# Edits to a nanobody against a bacterial BolA/IbaG family protein

The target is a bacterial BolA/IbaG family iron-sulfur metabolism protein.

Target sequence: MKLCDQIQKALEAHFKTVLIRDERGDGHFVQVVCVDDIFNGQSLVARSRGINKVVLPWQEKVHAWSVKGFTFDEWERKKDTFEYQQYQHYPKY

Starting nanobody binder (numbered sequentially along the chain): QVQLVESGGGLVQAGGSLRLSCAASGFTVSKYGTYWYRQAPGKEREWVAAIFGGIDLTEYADSVKGRFTISRDNAKNTVYLQMNSLKPEDTAVYYCYVYLRRDYWGQGTQVTVSA

The two are predicted to dock like this:
């Protein structure tokens, strides 16, 4: 199972929607978006901390991480923006 | 209410083995990632092993690979850490951990490995 598949499966146990992108295909630059209303009332730092707690076992294997958490309302506003459009179309393994 | 209760710690000679148990309530260990951490005196708490929910995957810190095995028994809602070939540097309080909206830690179980 590829590294991003493992990370995605681990996160899907905790968050309702997980979008993951391996920008170079080699596992060095991994970008994660988690969408779940569990994030309501949490700061951006707290959201990232929660995601990072789940993916901790892989943190030393990946050169660079970007992890973002959104509520469903927030994601509806973000998903079609230039910054996040690629996450919406990123193939799920 | 989420609770994690560790047991199985004790004093053991170097080269020996121990099996730790983490009895969980308030959530199902087969659905969520469950982690072992440890904290030696005067050091930061460090991750040791993980068993993930929804997938047959385990991961280990480099310092314990090949010596420690994490497993679970879904019928007992319990996660185990089998520790073999123990070294004095494995001496620590071992904590069971889960993330469910927030951090949940057990109270810890002491493992002491004598030379």
């Amino acid at each position: 199972m590829k590294l991003c598949d493992q990370i995605q499966k681990a996160l899907e146990a905790h968050f309702k929607t997980v979008l993951i992108r391996d920008e170079r295909g080699d596992g060095h630059f991994v970008q994660v978006v988690c969408v779940d209303d569990i994030f309501n009332g949490q700061s951006l730092v707290a959201r990232s901390r929660g995601i990072n707690k789940v993916v901790l076992p892989w943190q030393e294997k990946v050169h660079a991480w970007s992890v973002k958490g959104f509520t469903f309302d927030e994601w509806e506003r973000k998903k079609d923006t230039f910054e996040y459009q690629q996450y919406q179309h990123y193939p799920k393994y | 209410q989420v609770q994690l209760v560790e047991s199985g710690g004790g004093l053991v000679q170097a080269g020996g083995s121990l099996r730790l148990s983490c009895a969980a309530s308030g959530f199902t260990v087969s659905k969520y990632g469950t982690y072992w951490y440890r904290q030696a005196p005067g050091k930061e708490r460090e991750w040791v092993a993980a068993i993930f929910g929804g997938i047959d995957l385990t991961e280990y810190a480099d310092s314990v690979k090949g010596r420690f095995t994490i497993s679970r028994d879904n019928a007992k809602n319990t996660v185990y850490l089998q520790m073999n070939s123990l070294k004095p540097e494995d001496t620590a309080v071992y904590y069971c951990y889960v993330y469910l909206r927030r951090d949940y830690w057990g109270q810890g179980t002491q493992v002491t490995v004598s030379a």

All structures and binding outcomes described here come from computation, not measurement.

## Trial 1: Ile55→Glu

The starting design is the first parent, the best design so far against which a trial is compared. Its CDR2 residue Ile55 rests against target Met1 and Lys9. In the presence of Ile55→Glu, predicted binding appears unaffected.

Glu55 makes no lasting contact, while binder Glu59 reaches target Trp58 and binder Asp103 forms a salt bridge with target Lys53. Either the isoleucine contributes little or these gains offset its loss. The parent is retained.

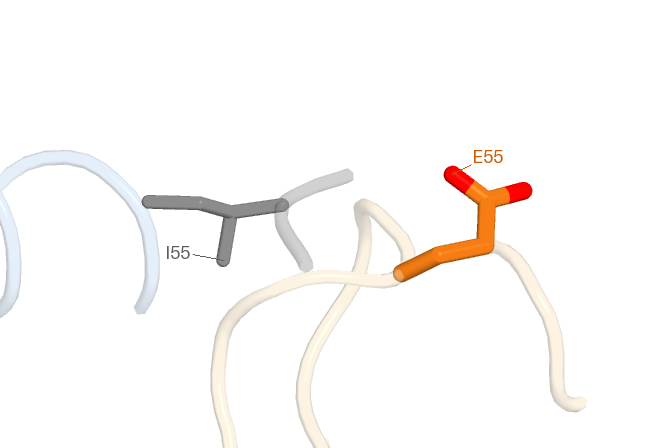
Ile55→Glu, with the old side chain (gray) overlaid on the pose of the new (orange); target residues, blue in close-ups, are too distant to appear. The close-ups each come from a single predicted structure, whose polar contacts are dashed; a bond that most other predictions lack is treated as absent in the text.

## Trial 2: Tyr35→Arg + Tyr99→Asp

Binder Tyr35, in CDR1, contacts target Val54 and Pro57 and hydrogen-bonds to the Val54 backbone. Tyr99, in CDR3, lies against target Gly50, and its backbone bonds to target His14. The predicted binding verdict for the pair is much worsened.

No reliable pose emerges. Placing charges where rings covered largely nonpolar surface is probably costly, though the two effects cannot be separated here. Neither edit is kept.

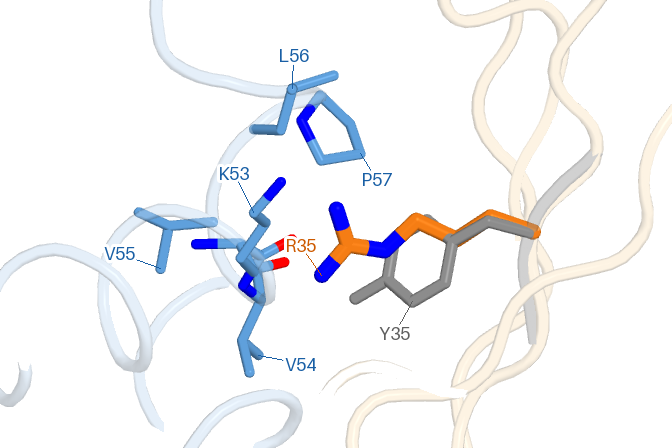
Tyr35→Arg overlaid on the parent's pose, near target Lys53, Val54 and Pro57.

## Trial 3: Phe52→Tyr + Gly54→Thr

In CDR2, Phe52 sits among target Ala10, Pro57 and Trp58, while binder Gly54 has no persistent contact. This variant is predicted to engage the target far less strongly than the parent does.

The binder cannot be placed with confidence. The added hydroxyl may be unwelcome in a nonpolar site, or the branched threonine may strain the loop. Both edits are dropped.

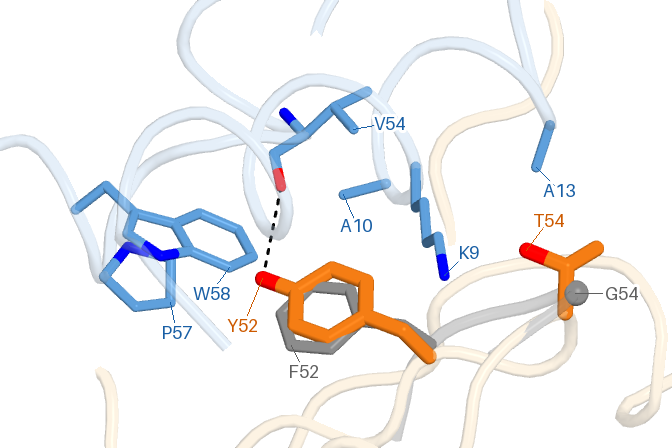
Phe52→Tyr + Gly54→Thr, with target Ala10, Pro57 and Trp58.

## Trial 4: Gly33→Leu

The backbone of Gly33, in the binder's CDR1, hydrogen-bonds to target His14. With Gly33→Leu, modelled binding appears diminished.

Leu33 reaches target Val54 and Trp58, but the His14 bond disappears. Binder Phe52 shifts from target Pro57 and Trp58 toward Lys9 and Ala13, and binder Tyr35 leaves target Val54 to bond with the Lys53 backbone. The leucine seems to displace well-seated neighbors, and glycine stays.

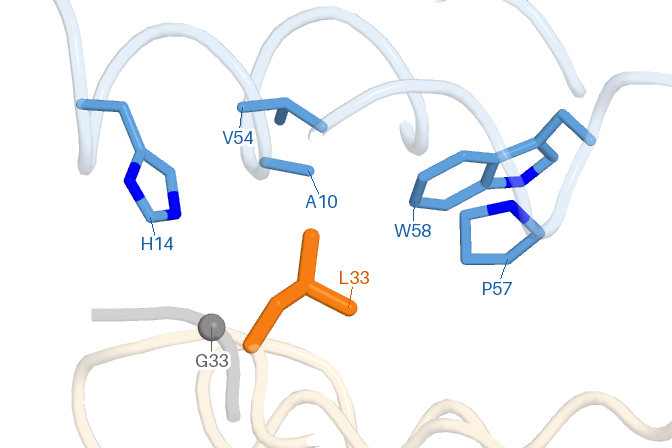
Gly33→Leu, with target His14, Val54 and Trp58.

## Trial 5: Gly53→Glu

Binder Gly53, in CDR2, only grazes target Lys9 and Ala13. The computed verdict on binding for Gly53→Glu is sharply worsened.

No dependable pose is found. Although glutamate could in principle pair with target Lys9, there may be no room for it beside the helix, or the loop may need glycine's flexibility. The edit is discarded.

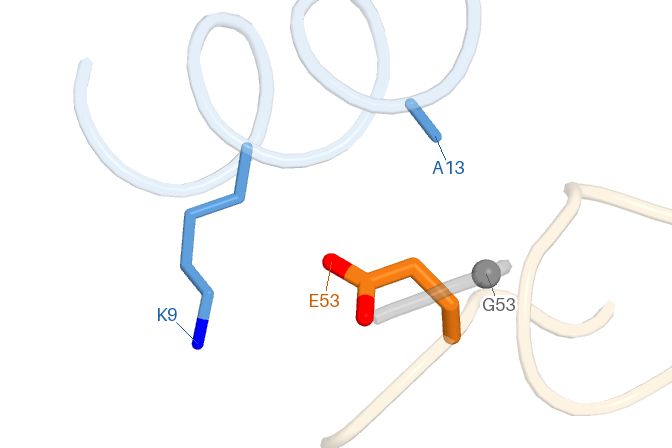
Gly53→Glu, with target Lys9 and Ala13.

## Trial 6: Gly54→Lys + Glu59→Leu

Binder Gly54 has no regular partner, whereas Glu59, also in CDR2, touches target Pro57 and forms a salt bridge with target Lys61. The variant is predicted to engage the target more strongly than the parent does.

Leu59 gives up the salt bridge and lies against target Pro57 and Trp58, while Lys54 makes no stable contact. Target Lys53 gains a salt bridge with binder Asp103 and loses contact with binder Tyr97. Covering the proline and tryptophan with leucine may be worth more than an exposed ion pair, but neither edit is tested alone. Both are carried forward in the new parent.

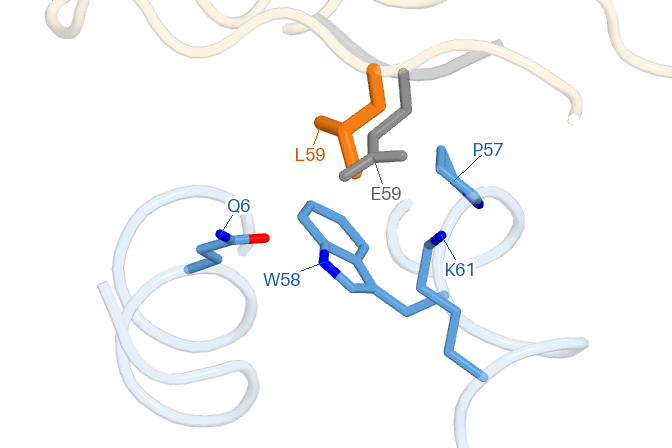
Glu59→Leu, with target Pro57, Trp58 and Lys61.

## Trial 7: Phe52→Ser

Binder Phe52 occupies the patch formed by target Ala10, Pro57 and Trp58. In the presence of Phe52→Ser, predicted binding appears greatly diminished.

The model settles on no convincing pose. A small polar serine presumably leaves this hydrophobic patch unfilled, which points to the ring as an anchor. Phe52 is retained.

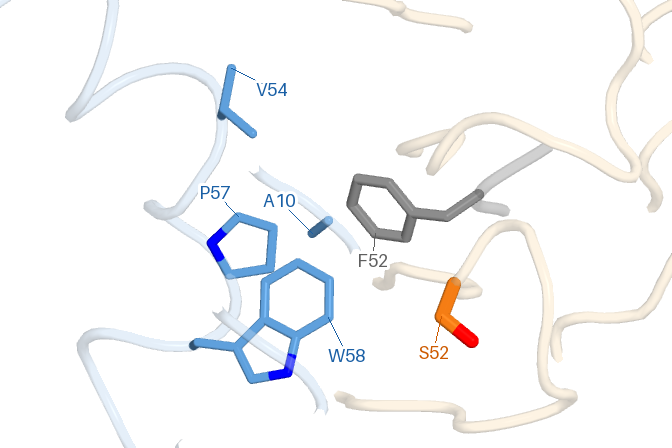
Phe52→Ser, with target Ala10, Val54, Pro57 and Trp58.

## Trial 8: Lys54→Gly + Arg101→Tyr

Binder Lys54 has no consistent contact, and Arg101, in CDR3, leans on target Ile38. The predicted binding verdict for these edits is steady.

Neither new residue holds a contact with the target. Unless the edits cancel, both Lys54 and the Ile38 contact are dispensable, which would favor Leu59 as the source of the gain in trial 6. The parent is unchanged.

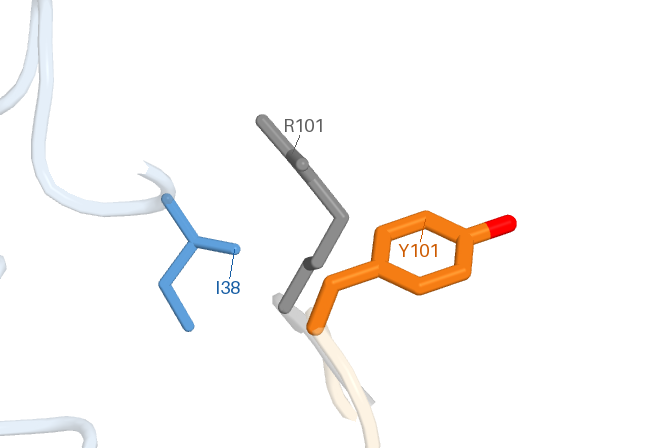
Arg101→Tyr, with target Ile38.

## Trial 9: Tyr99→Phe

In the parent, Tyr99 lies along target Gly50 and Lys53, and its backbone bonds to target His14. The Tyr99→Phe variant is expected to engage the target about as strongly as the parent does.

Phe99 preserves the contacts with Gly50 and Lys53, although the backbone bond is no longer seen. The ring therefore seems to matter more than the hydroxyl or that bond. Tyr99 stays in the parent.

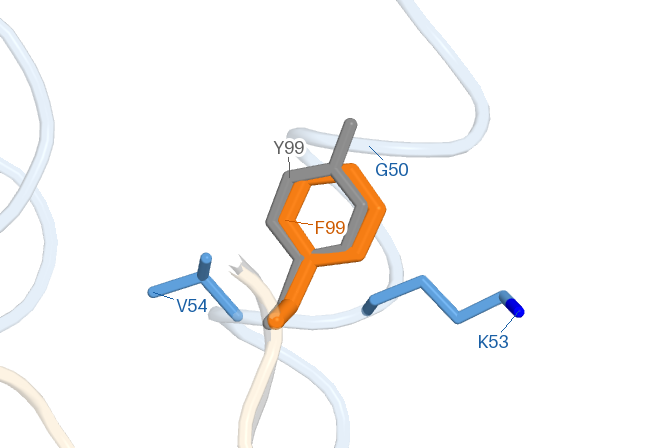
Tyr99→Phe, with target Gly50, Lys53 and Val54.

## Trial 10: Phe52→Leu + Leu57→Ile

Binder Phe52 contacts target Ala10, Pro57 and Trp58, and binder Leu57, further along CDR2, contacts target Gln6 and Trp58. With both edits present, computed binding appears diminished.

Leu52 loses target Pro57, which binder Ala50 now touches, and Ile57 loses target Trp58. The bond from binder Gly33 to target His14 also disappears. Both replacements are hydrophobic, so shape probably matters as well, though either could be responsible. Neither is kept.

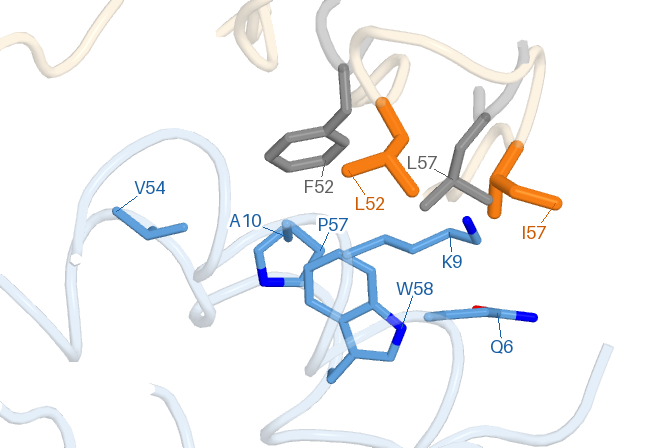
Phe52→Leu + Leu57→Ile, with target Gln6, Ala10, Pro57 and Trp58.

## Trial 11: Tyr32→Asn + Tyr35→Asn

In CDR1, Tyr32 rests on target His14, while Tyr35 covers target Val54 and Pro57 and bonds to the Val54 backbone. The modelled binding verdict for the pair is severely worsened.

The complex has no trustworthy pose. Asparagine can form hydrogen bonds but offers little of a ring's surface, which likely accounts for the loss at one or both sites. The edits are dropped.

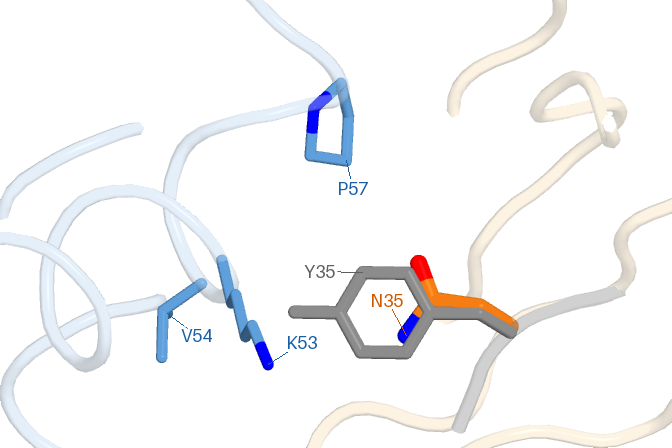
Tyr35→Asn, with target Lys53, Val54 and Pro57.

## Trial 12: Tyr35→Arg

This edit, now made alone, replaces the binder ring that meets target Val54 and Pro57. The variant is predicted to engage the target far less strongly than the parent does.

The binder adopts a different pose. Arg35 forms salt bridges with target Asp36 and Asp37, bonds to the His14 backbone, and touches Ile38 and the like-charged Lys16. The original nonpolar site apparently cannot accommodate the charge, and the new ion pairs do not compensate. The parent stands.

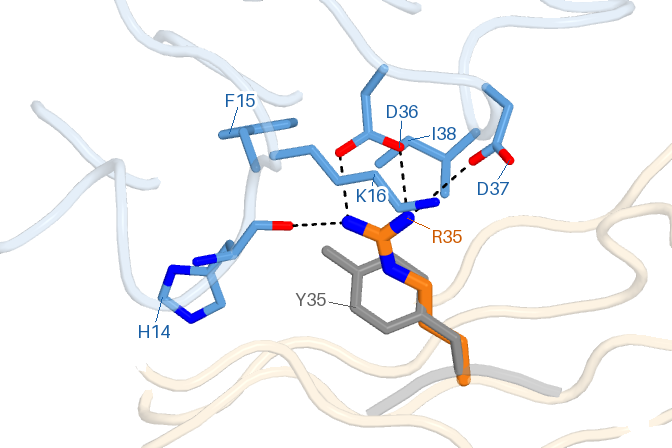
Tyr35→Arg, with the parent overlaid on the variant's pose, near target His14, Lys16, Asp36, Asp37 and Ile38.

## Trial 13: Tyr32→Asn

Binder Tyr32, which lies against target His14, is here edited alone. In the presence of Tyr32→Asn, predicted binding appears strongly diminished.

Asn32 only brushes His14, and binder Tyr35 loses its packing against target Val54. The ring at position 32 probably both covers the histidine and steadies CDR1. This edit could by itself account for the result of trial 11, and it is not kept.

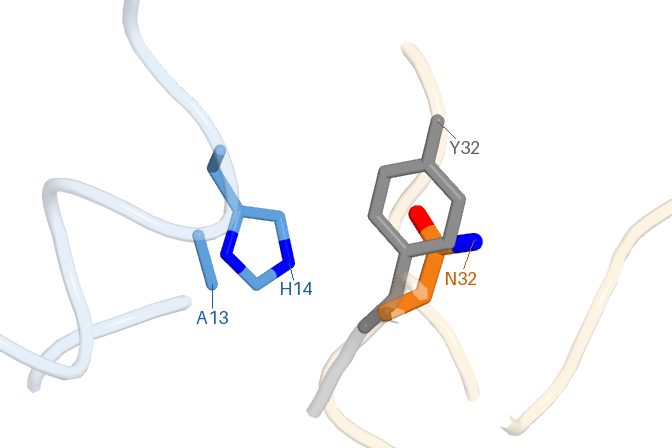
Tyr32→Asn, with target Ala13 and His14.

## Trial 14: Tyr99→Ser

Binder Tyr99 spans target Gly50 and Lys53, with a backbone bond to target His14. The computed binding verdict for Tyr99→Ser is much worsened.

No pose is well supported. Serine keeps a hydroxyl without the ring, the converse of the tolerated phenylalanine. Together, these trials suggest a need for a broad, flat side chain over the helix surface that Gly50 leaves open. Tyr99 remains.

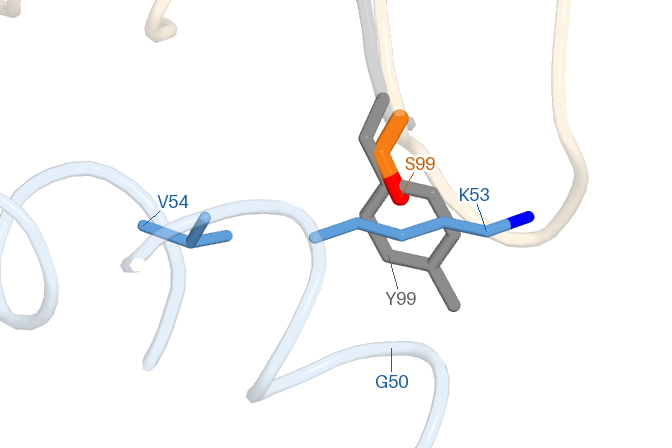
Tyr99→Ser, with target Gly50, Lys53 and Val54.

## Trial 15: Gly33→Leu + Tyr35→Trp

Binder Gly33 bonds through its backbone to target His14, and binder Tyr35 meets target Val54 and Pro57. The doubly edited variant is expected to engage the target much less strongly than the parent does.

Leu33 contacts target Ala10 and Trp58 but loses the His14 bond, while Trp35 touches target Lys53, Val54 and Pro57. As in trial 4, binder Phe52 moves from target Trp58 toward Lys9 and Ala13. Crowding is the likely cause, although the tryptophan's share is unknown. Both edits are discarded.

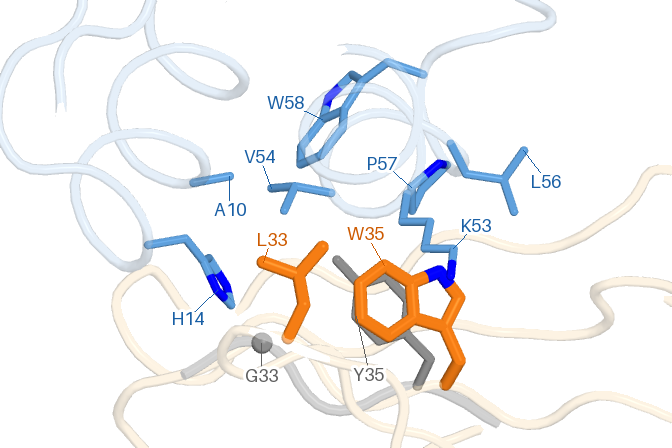
Gly33→Leu + Tyr35→Trp, with target Ala10, His14, Val54, Pro57 and Trp58.

## Trial 16: Tyr35→Phe

Binder Tyr35 sits against target Val54 and Pro57 and hydrogen-bonds to the Val54 backbone. With Tyr35→Phe, predicted binding appears enhanced.

Phe35 keeps both nonpolar contacts without the hydrogen bond, and binder Phe52 now reaches target Val54 too. The hydroxyl may have cost more to bury than its bond repaid, and removing it may let the rings settle more closely. This variant becomes the parent.

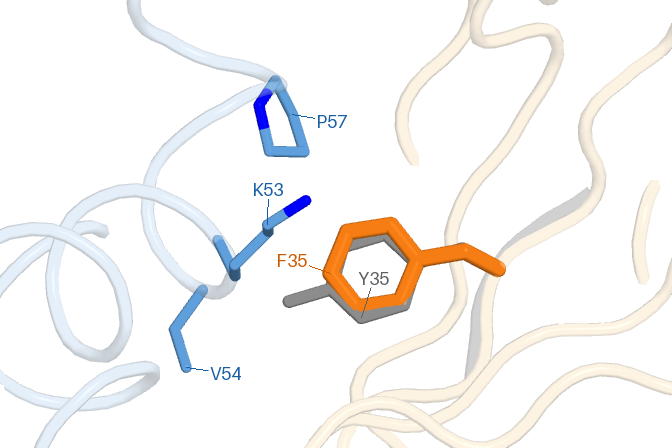
Tyr35→Phe, with target Lys53, Val54 and Pro57.

## Trial 17: Leu57→Asn

Binder Leu57 nestles against target Gln6 and Trp58. The modelled binding verdict for Leu57→Asn is greatly worsened.

The binder's position becomes uncertain. Asparagine is close to leucine in shape but polar, so nonpolar coverage of target Trp58 is probably what this position supplies. That reading fits trial 10, where isoleucine loses the same tryptophan. Leu57 is retained.

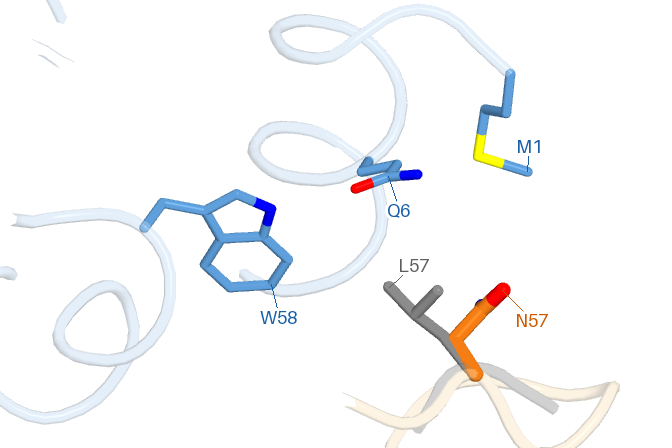
Leu57→Asn overlaid on the parent's pose, near target Met1, Gln6 and Trp58.

## Trial 18: Leu100→Phe + Arg101→Leu

In CDR3, Leu100 makes only glancing contact with target His14, and Arg101 touches target Ile38. This variant is predicted to engage the target far less strongly than the parent does.

Phe100 has no persistent contact, while Leu101 still meets Ile38. These small changes in contacts do not explain so large a loss. Neither edit is carried forward.

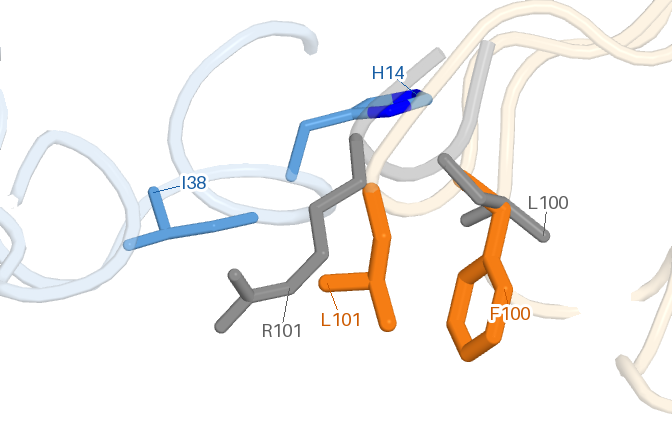
Leu100→Phe + Arg101→Leu, with target His14 and Ile38.

## Final design and target preferences

The best design is that of trial 16, carrying Tyr35→Phe + Gly54→Lys + Glu59→Leu. Its predicted binding is far better than that of the starting design, and its interface is modelled with moderate confidence.

Final sequence: QVQLVESGGGLVQAGGSLRLSCAASGFTVSKYGTFWYRQAPGKEREWVAAIFGKIDLTLYADSVKGRFTISRDNAKNTVYLQMNSLKPEDTAVYYCYVYLRRDYWGQGTQVTVSA

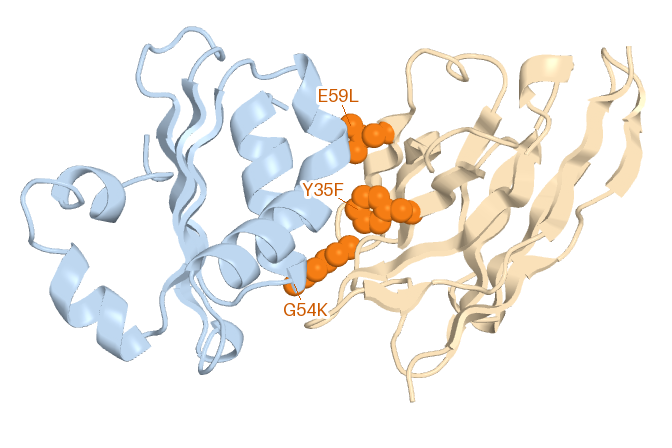
The final complex, with the target in pale blue, the binder in pale orange and side chains that differ from the start as orange spheres.

The predictions favor close nonpolar coverage of the target's helical surface at Ala10, Val54, Pro57 and Trp58. On the binder, this means phenylalanine at positions 35 and 52, leucine at 57 and probably leucine at 59. Framework Trp47 also contacts target Leu56 and Pro57, but is untested.

Aromatic rings are also favored on either side: binder Tyr32 against target Ala13 and His14, and tyrosine or phenylalanine at binder position 99 over target Gly50 and Lys53. Glycine is preferred at binder positions 33 and 53, where space seems limited. Binder positions 54, 55 and 101 tolerate some substitutions, though not every combination.

The predictions disfavor replacing the central rings or Leu57 with charged or small polar residues, and adding bulk that displaces binder Phe52. They favor a snug hydrophobic fit at this site, even at the cost of a hydrogen bond or salt bridge.